# Mutating a minibinder against the sulfur carrier protein ThiS

Target, ThiS from Myxococcia: MADAAVEAESTFVAGGAVGCQAPARGLSSRRVVRVMVNGEPRALDAGVTVADLVAALGLGPRRVAVEVNRAVVPRAEYGATALREGDAVEIIHFVGGG

Starting binder, 87 residues: PKKKEIARQIREALKEIQQSGKPHVDEETVQEIANEVFDFMEDNDLDPEEELAIEILLQRFMIAYRKGKPKEELMKMLEKIVEFLEQ

In silico complex, binder last:
């Protein structure tokens, strides 16, 4: 997994932005996706699912509501729902039952 | 913990929310309602289509709360949950 195109804009020395530039980060744009989680930007590895995001936030799979791009993602679909560049995610977790 | 009992509990919460005079529903009330519905879904053998419908309705309510929606909107969402539970 690598995504490092941020500084790889065609900034070759010649005015035509030519030649190989080594975007030194070893990442391409598809290896990191940038999403908004509850209004805050977050960078995720490409292929990260809703299930992975919930776990990364320290939330259990129970008593959580997730909406991606204004559409509810049922718990059964967490593992099959990959996050994509520009996704807007709303997550809320209620602690219940100890 | 039958559908009618949970519906009755939500109706009581609707009365309290209406009577509060506040423009929003506080977090404790939202958490209590959501947890009762979660308990109901976890404690009962719902057919999958029914469970999915309740889950979607509940999650919409929870997300609306997170977005800061006013009590009138949250109450309408709770009424939809009650209507589903009572049919």
């Amino acid at each position: 997994m690598a995504d490092a195109a941020v500084e790889a804009e065609s900034t070759f020395v010649a005015g035509g932005a030519v030649g190989c530039q080594a975007p030194a980060r070893g990442l391409s744009s598809r290896r990191v996706v940038r999403v908004m989680v509850n209004g805050e930007p977050r960078a995720l590895d490409a292929g990260v699912t809703v299930a992975d995001l919930v776990a990364a936030l320290g939330l259990g799979p129970r008593r959580v509501a997730v909406e991606v791009n204004r559409a509810v993602v049922p718990r059964a679909e967490y593992g099959a729902t990959a996050l994509r560049e520009g996704d807007a995610v709303e997550i809320i977790h209620f602690v219940g039952g100890g | 913990p039958k559908k009618k009992e949970i519906a009755r509990q939500i109706r009581e919460a609707l009365k309290e929310i209406q009577q509060s005079g506040k423009p929003h529903v506080d977090e404790e009330t939202v958490q209590e309602i959501a947890n009762e519905v979660f308990d109901f879904m976890e404690d009962n053998d719902l057919d999958p289509e029914e469970e999915l419908a309740i889950e979607i309705l509940l999650q919409r309510f929870m997300i609306a709360y997170r977005k800061g929606k006013p009590k009138e909107e949250l109450m309408k969402m709770l009424e939809k949950i009650v209507e589903f539970l009572e049919q």

The site combined a hydrophobic patch (target Ala65, Ile92 and Phe94) with charged edges: Arg62 and Arg63 in a loop, and Glu67 and Glu90 on strands. Binder helix 2 lay against target Phe94 and the arginines, while helix 3 crossed the strands and reached target Asn38, Val72, Pro74 and Arg75.

All structures and outcomes here were computed, and binding was never measured. Each mutant was made from the incumbent, the best binder up to that point, and compared with it.

## 1. Glu55Tyr and Arg66Leu

All told, the Glu55Tyr/Arg66Leu mutant was predicted to bind far more weakly, and was dropped. It could not be placed reliably on the target. In helix 3, Glu55 had hydrogen-bonded to the backbone of target Arg75, and Arg66 to target Asn38. Tyrosine lacks the carboxylate and leucine's side chain cannot hydrogen-bond, so either loss may have mattered.

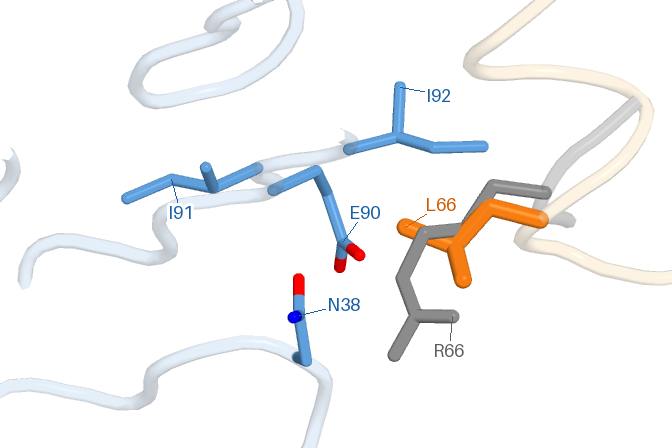
Arg66Leu beside target Asn38, Glu90 and Ile92, with the old side chain gray, the new one orange and target residues blue. Dashes in these pictures mark polar contacts in a single prediction; the discussion ignores those that don't recur across predictions.

## 2. Gln31Ile and Arg66Asp

The modelled grip of the Gln31Ile/Arg66Asp mutant loosened sharply, and the starting binder stayed. No trustworthy complex emerged. Gln31, in helix 2, had rested on target Phe94, and Arg66 on target Asn38 and Ile92. A short, negative aspartate near target Glu90 was a plausible culprit, although the isoleucine could also have contributed.

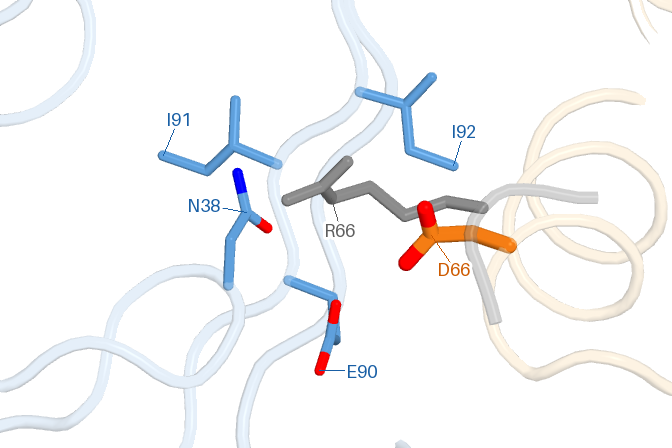
Arg66Asp with target Asn38, Glu90 and Ile92.

## 3. Lys22Glu and Gln31Glu

In the Lys22Glu/Gln31Glu mutant, the predicted hold was stronger, and it became the incumbent. Loop position 22 made no lasting target contact either way, and Glu31 lay against target Phe94 as the similarly shaped glutamine had. The binder became more negative, but the contacts did not explain the gain.

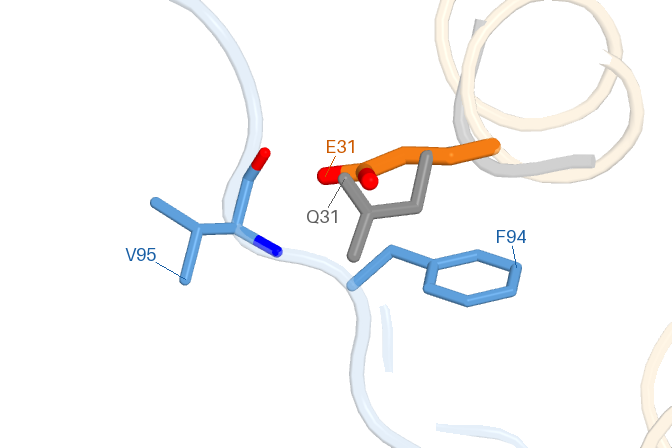
Gln31Glu with target Phe94 and Val95.

## 4. Ala34Val, Glu42Asp and Tyr65Leu

With Ala34Val, Glu42Asp and Tyr65Leu in place, the binder was predicted to bind much more loosely, so the incumbent stood. In helix 2, Val34 still met target Phe94, while the shorter Asp42 kept a salt bridge to target Arg62 but traded Arg63 for Arg75. In helix 3, Leu65 lost the tyrosine's contacts with target Ile92 and Phe94. Binder Val30 also left target Phe94, and binder Arg66 left target Asn38. New salt bridges to target Arg75 apparently could not compensate.

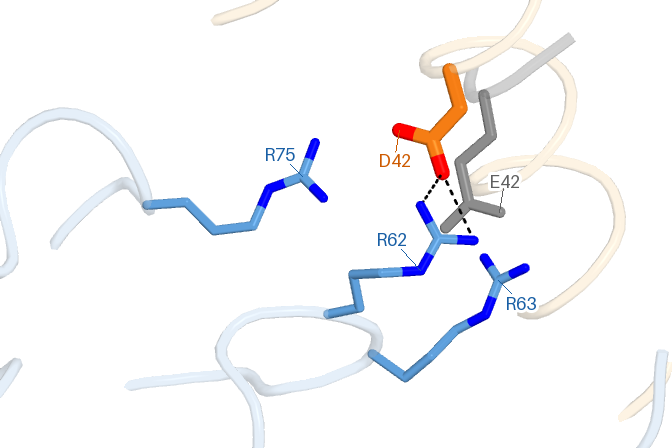
Glu42Asp with target Arg62, Arg63 and Arg75.

## 5. Glu27Arg, Glu50Asp and Pro70Lys

Overall, the Glu27Arg/Glu50Asp/Pro70Lys mutant was predicted to bind more strongly, and it took over as incumbent. Glu27, in helix 2, had only grazed target Phe94, whereas Arg27 settled against it, as arginine's long chain and flat, positive tip often do with aromatic rings. Positions 50 (helix 3) and 70 (a loop) stayed clear of the target. Arg27 was thus the likeliest contributor, though it was not tested alone.

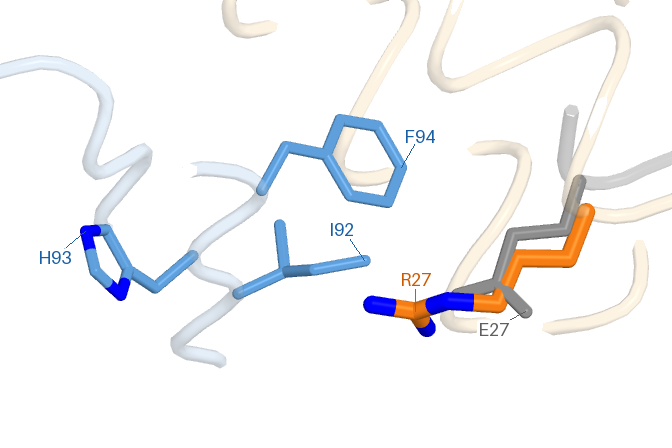
Glu27Arg with target Ile92, His93 and Phe94.

## 6. Glu31Leu, Ala34Gly and Glu42Asp

The computed grip of the Glu31Leu/Ala34Gly/Glu42Asp mutant slackened greatly, and it was discarded. Leu31 kept the contact with target Phe94, and Asp42 paired with target Arg62 as well as Arg63. Gly34, lacking alanine's methyl group, hardly reached target Phe94. Although binder Phe38 picked up that ring, binder Arg27 lost it and binder Tyr65 lost target Ile92. Poorer coverage of the hydrophobic patch may have been the cost.

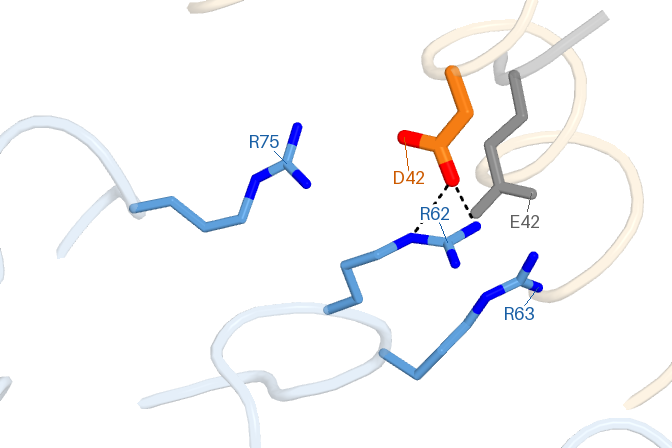
Glu42Asp beside target Arg62, Arg63 and Arg75.

## 7. Leu52Ile, Gln59Val and Met62Gln

In the Leu52Ile/Gln59Val/Met62Gln mutant, the predicted hold was far weaker, leaving the incumbent in place. All three positions lay in helix 3. Ile52 drew back from target Pro74, while Val59 retained contact with target Ala65 and Val72. Met62 had spanned target Ala65, Ile92 and Phe94, but Gln62 kept only Phe94, and binder Tyr65 also lost target Ile92. A polar amide probably suited this greasy centre poorly.

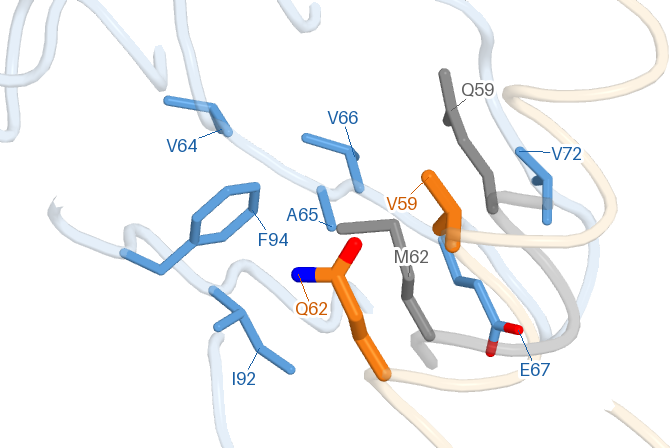
Gln59Val and Met62Gln with target Ala65, Val72, Ile92 and Phe94.

## 8. Ala34Tyr, Glu55Val and Arg66Asn

Carrying Ala34Tyr, Glu55Val and Arg66Asn, the binder was expected to bind far more loosely, and these mutations were dropped. Its position on the target was uncertain. Tyrosine may have crowded target Phe94, valine could not keep Glu55's hydrogen bond, and asparagine could not replace the salt bridge Arg66 had by then formed with target Glu90.

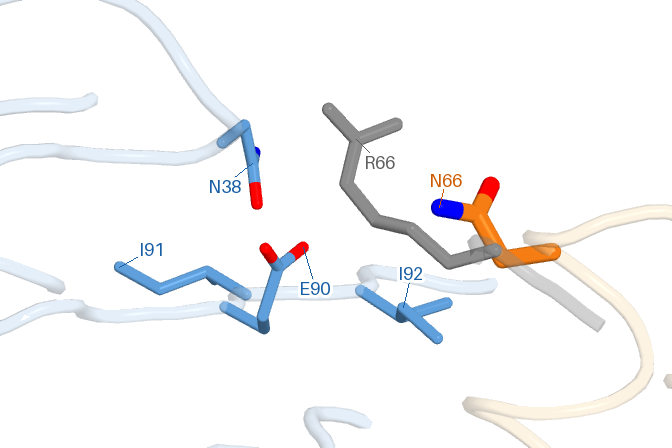
Arg66Asn with target Asn38, Glu90 and Ile92.

## 9. Arg27Lys and Glu51Asp

On balance, the Arg27Lys/Glu51Asp mutant was predicted to bind more weakly, and was not kept. Lys27 preserved the charge but lost steady contact with target Phe94, suggesting that arginine's shape mattered. Asp51, in helix 3, brushed target Arg75, which glutamate there had not steadily touched, and could have shared responsibility.

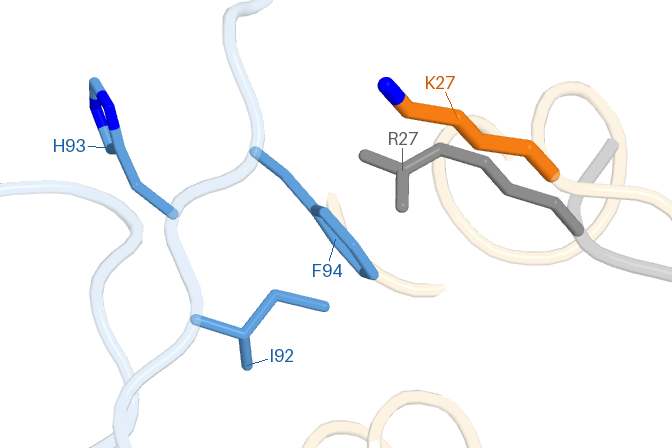
Arg27Lys with target Ile92, His93 and Phe94.

## 10. Gln59Gly

The predicted grip of the Gln59Gly mutant tightened, making it the incumbent. Gln59 had pressed against target Ala65 and Val72, which glycine only skimmed. Reduced contact does not itself explain a gain, but removing the side chain may have let helix 3 sit more comfortably on the strands.

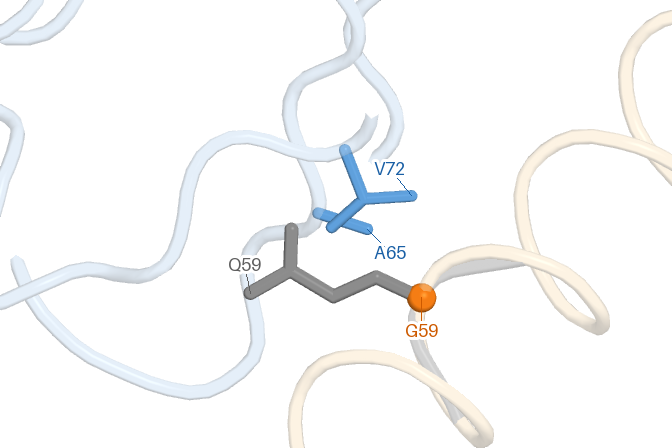
Gln59Gly with target Ala65 and Val72, the old binder laid onto the new pose.

## 11. Ile56Val

In the Ile56Val mutant, the modelled hold was essentially unchanged, so Ile56 stayed. Both side chains at this helix 3 position only grazed target Val72, so the lost carbon presumably did little. A new salt bridge between binder Glu51 and target Arg75 brought no evident benefit.

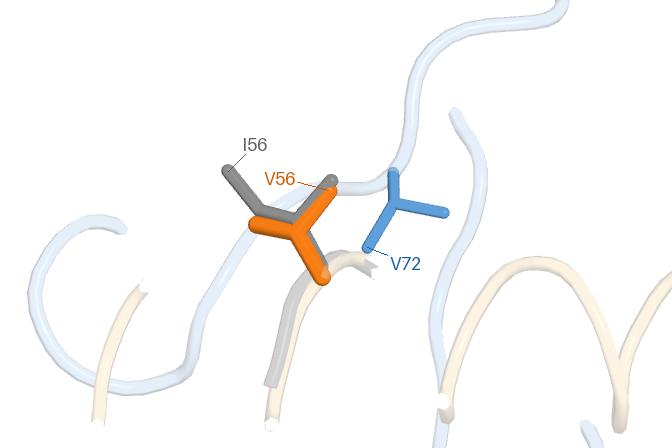
Ile56Val with target Val72.

## 12. Glu31Asp

With Glu31Asp, the binder was predicted to bind more loosely, and Glu31 was retained. Asp31 still touched target Phe94, but binder Arg27 lost that ring and binder Asn35 lost a backbone hydrogen bond with target Arg63. As the charge was the same, the shorter side chain or aspartate's poorer fit in helices probably unsettled helix 2.

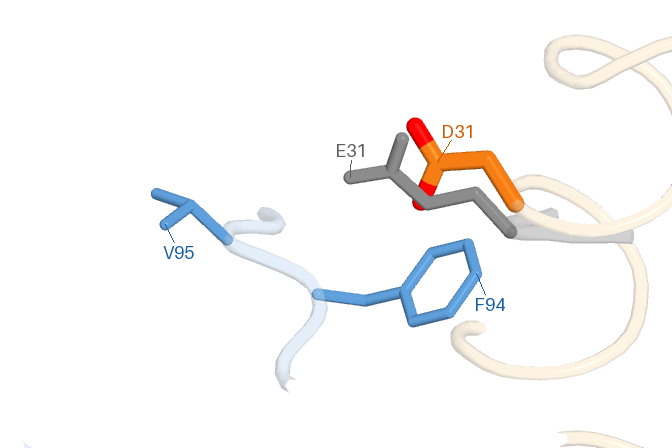
Glu31Asp with target Phe94 and Val95.

## 13. Glu22Ile, Glu55Gln and Ile63Asn

Taken together, Glu22Ile, Glu55Gln and Ile63Asn were predicted to weaken binding greatly, and none was kept. The mutant had no dependable placement. Position 22 had been off the interface, but Gln55 removed a charge beside the backbone of target Arg75. Asn63, in helix 3, put a polar group where isoleucine had covered target Ala65, Glu67 and Glu90. Either could have hurt.

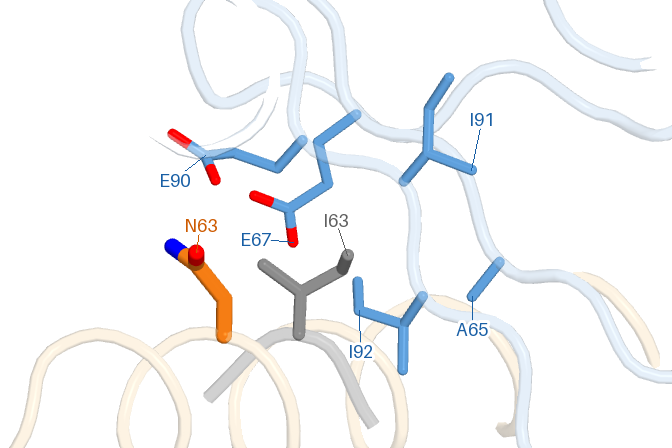
Ile63Asn with target Ala65, Glu67 and Glu90.

## 14. Leu52Ala

The computed grip of the Leu52Ala mutant neither tightened nor loosened appreciably, and Leu52 remained. Alanine still reached target Pro74, while binder Ile56 closed onto target Val72 and Pro74, perhaps making up for the lost bulk.

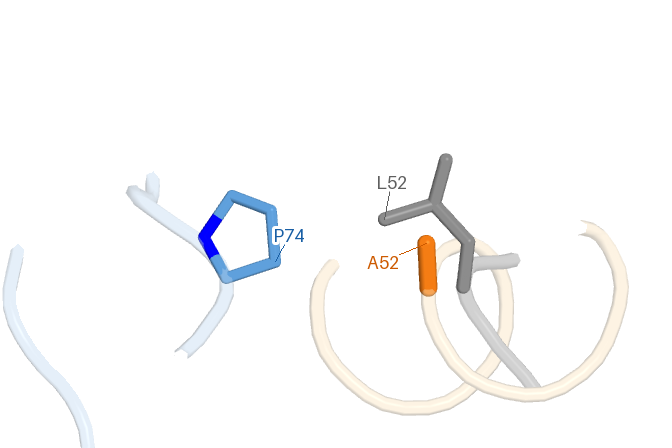
Leu52Ala with target Pro74.

## 15. Pro23Asn, Phe38Lys and Tyr65Trp

In the Pro23Asn/Phe38Lys/Tyr65Trp mutant, the predicted hold was much weaker, and the incumbent stayed. Loop position 23 remained off the target. Lys38, in helix 2, touched target Arg63 as phenylalanine had, but brought like charges together, and binder Asn35 lost its backbone hydrogen bond to that arginine. The bulkier Trp65 kept target Ile92 but lost Phe94. Both changes were plausible liabilities.

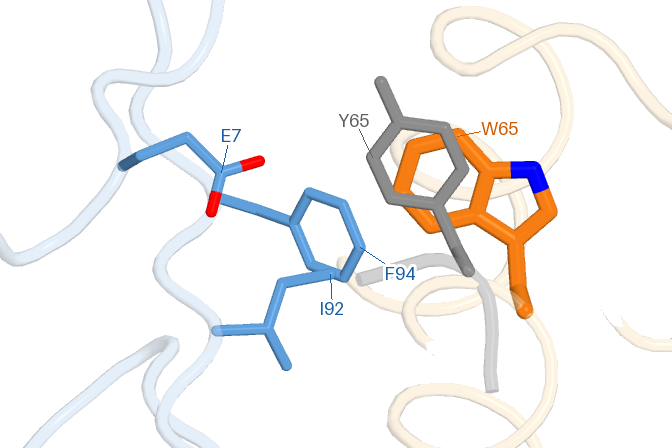
Tyr65Trp with target Glu7, Ile92 and Phe94.

## 16. Arg60Trp

With Arg60Trp, the binder was predicted to bind about as before, and Arg60 was kept. Either side chain lay against target Val72 from helix 3, suggesting a tolerant position. New links from binder Asn35 to the backbone of target Val95 and from binder Glu51 to target Arg75 gave no clear advantage.

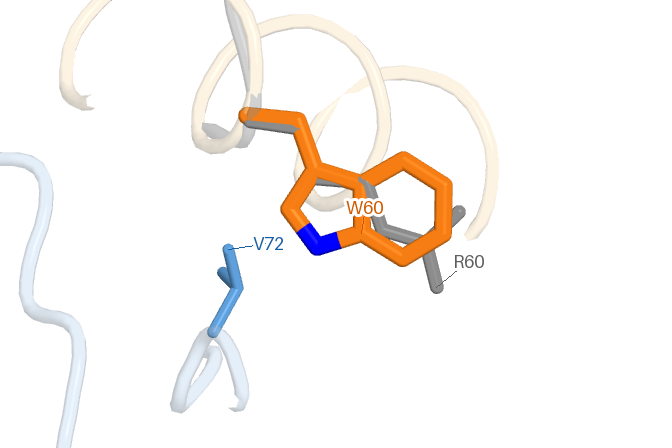
Arg60Trp with target Val72.

## The final binder

The best design was mutant 10: PKKKEIARQIREALKEIQQSGEPHVDRETVEEIANEVFDFMEDNDLDPEDELAIEILLGRFMIAYRKGKKKEELMKMLEKIVEFLEQ

It carried Lys22Glu, Glu27Arg, Gln31Glu, Glu50Asp, Gln59Gly and Pro70Lys, and was predicted to bind far more strongly than the starting binder. In its confidently modelled interface, Arg27 also formed a salt bridge with target Glu7.

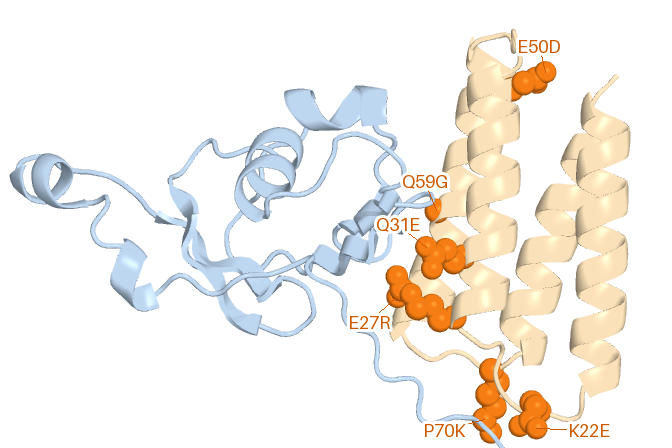
The final complex, with the target pale blue, the binder pale orange and side chains that differ from the start as orange spheres.

## What ThiS wants from a binder

The predictions favored thorough coverage of target Phe94 and Ile92, using binder Arg27, Val30, Glu31, a small Ala34, a nonpolar Met62 and an aromatic Tyr65. Around that core, they favored binder Asp39 and Glu42 against target Arg63, Glu55 at the backbone of target Arg75, a hydrophobic Ile63 over the strands, and positive Arg66 and Lys67 facing target Glu90 and Glu67. Most of these preferences were inferred from contacts and combined mutations.

Single mutations gave firmer guidance: glycine was favored over glutamine at binder position 59 and glutamate over aspartate at 31, while positions 52, 56 and 60 tolerated the changes tried. The predictions argued against mutants that replaced Glu55 or Arg66, put polar residues at 62 or 63, or gave up hydrophobic coverage, even when they gained salt bridges to target Arg75.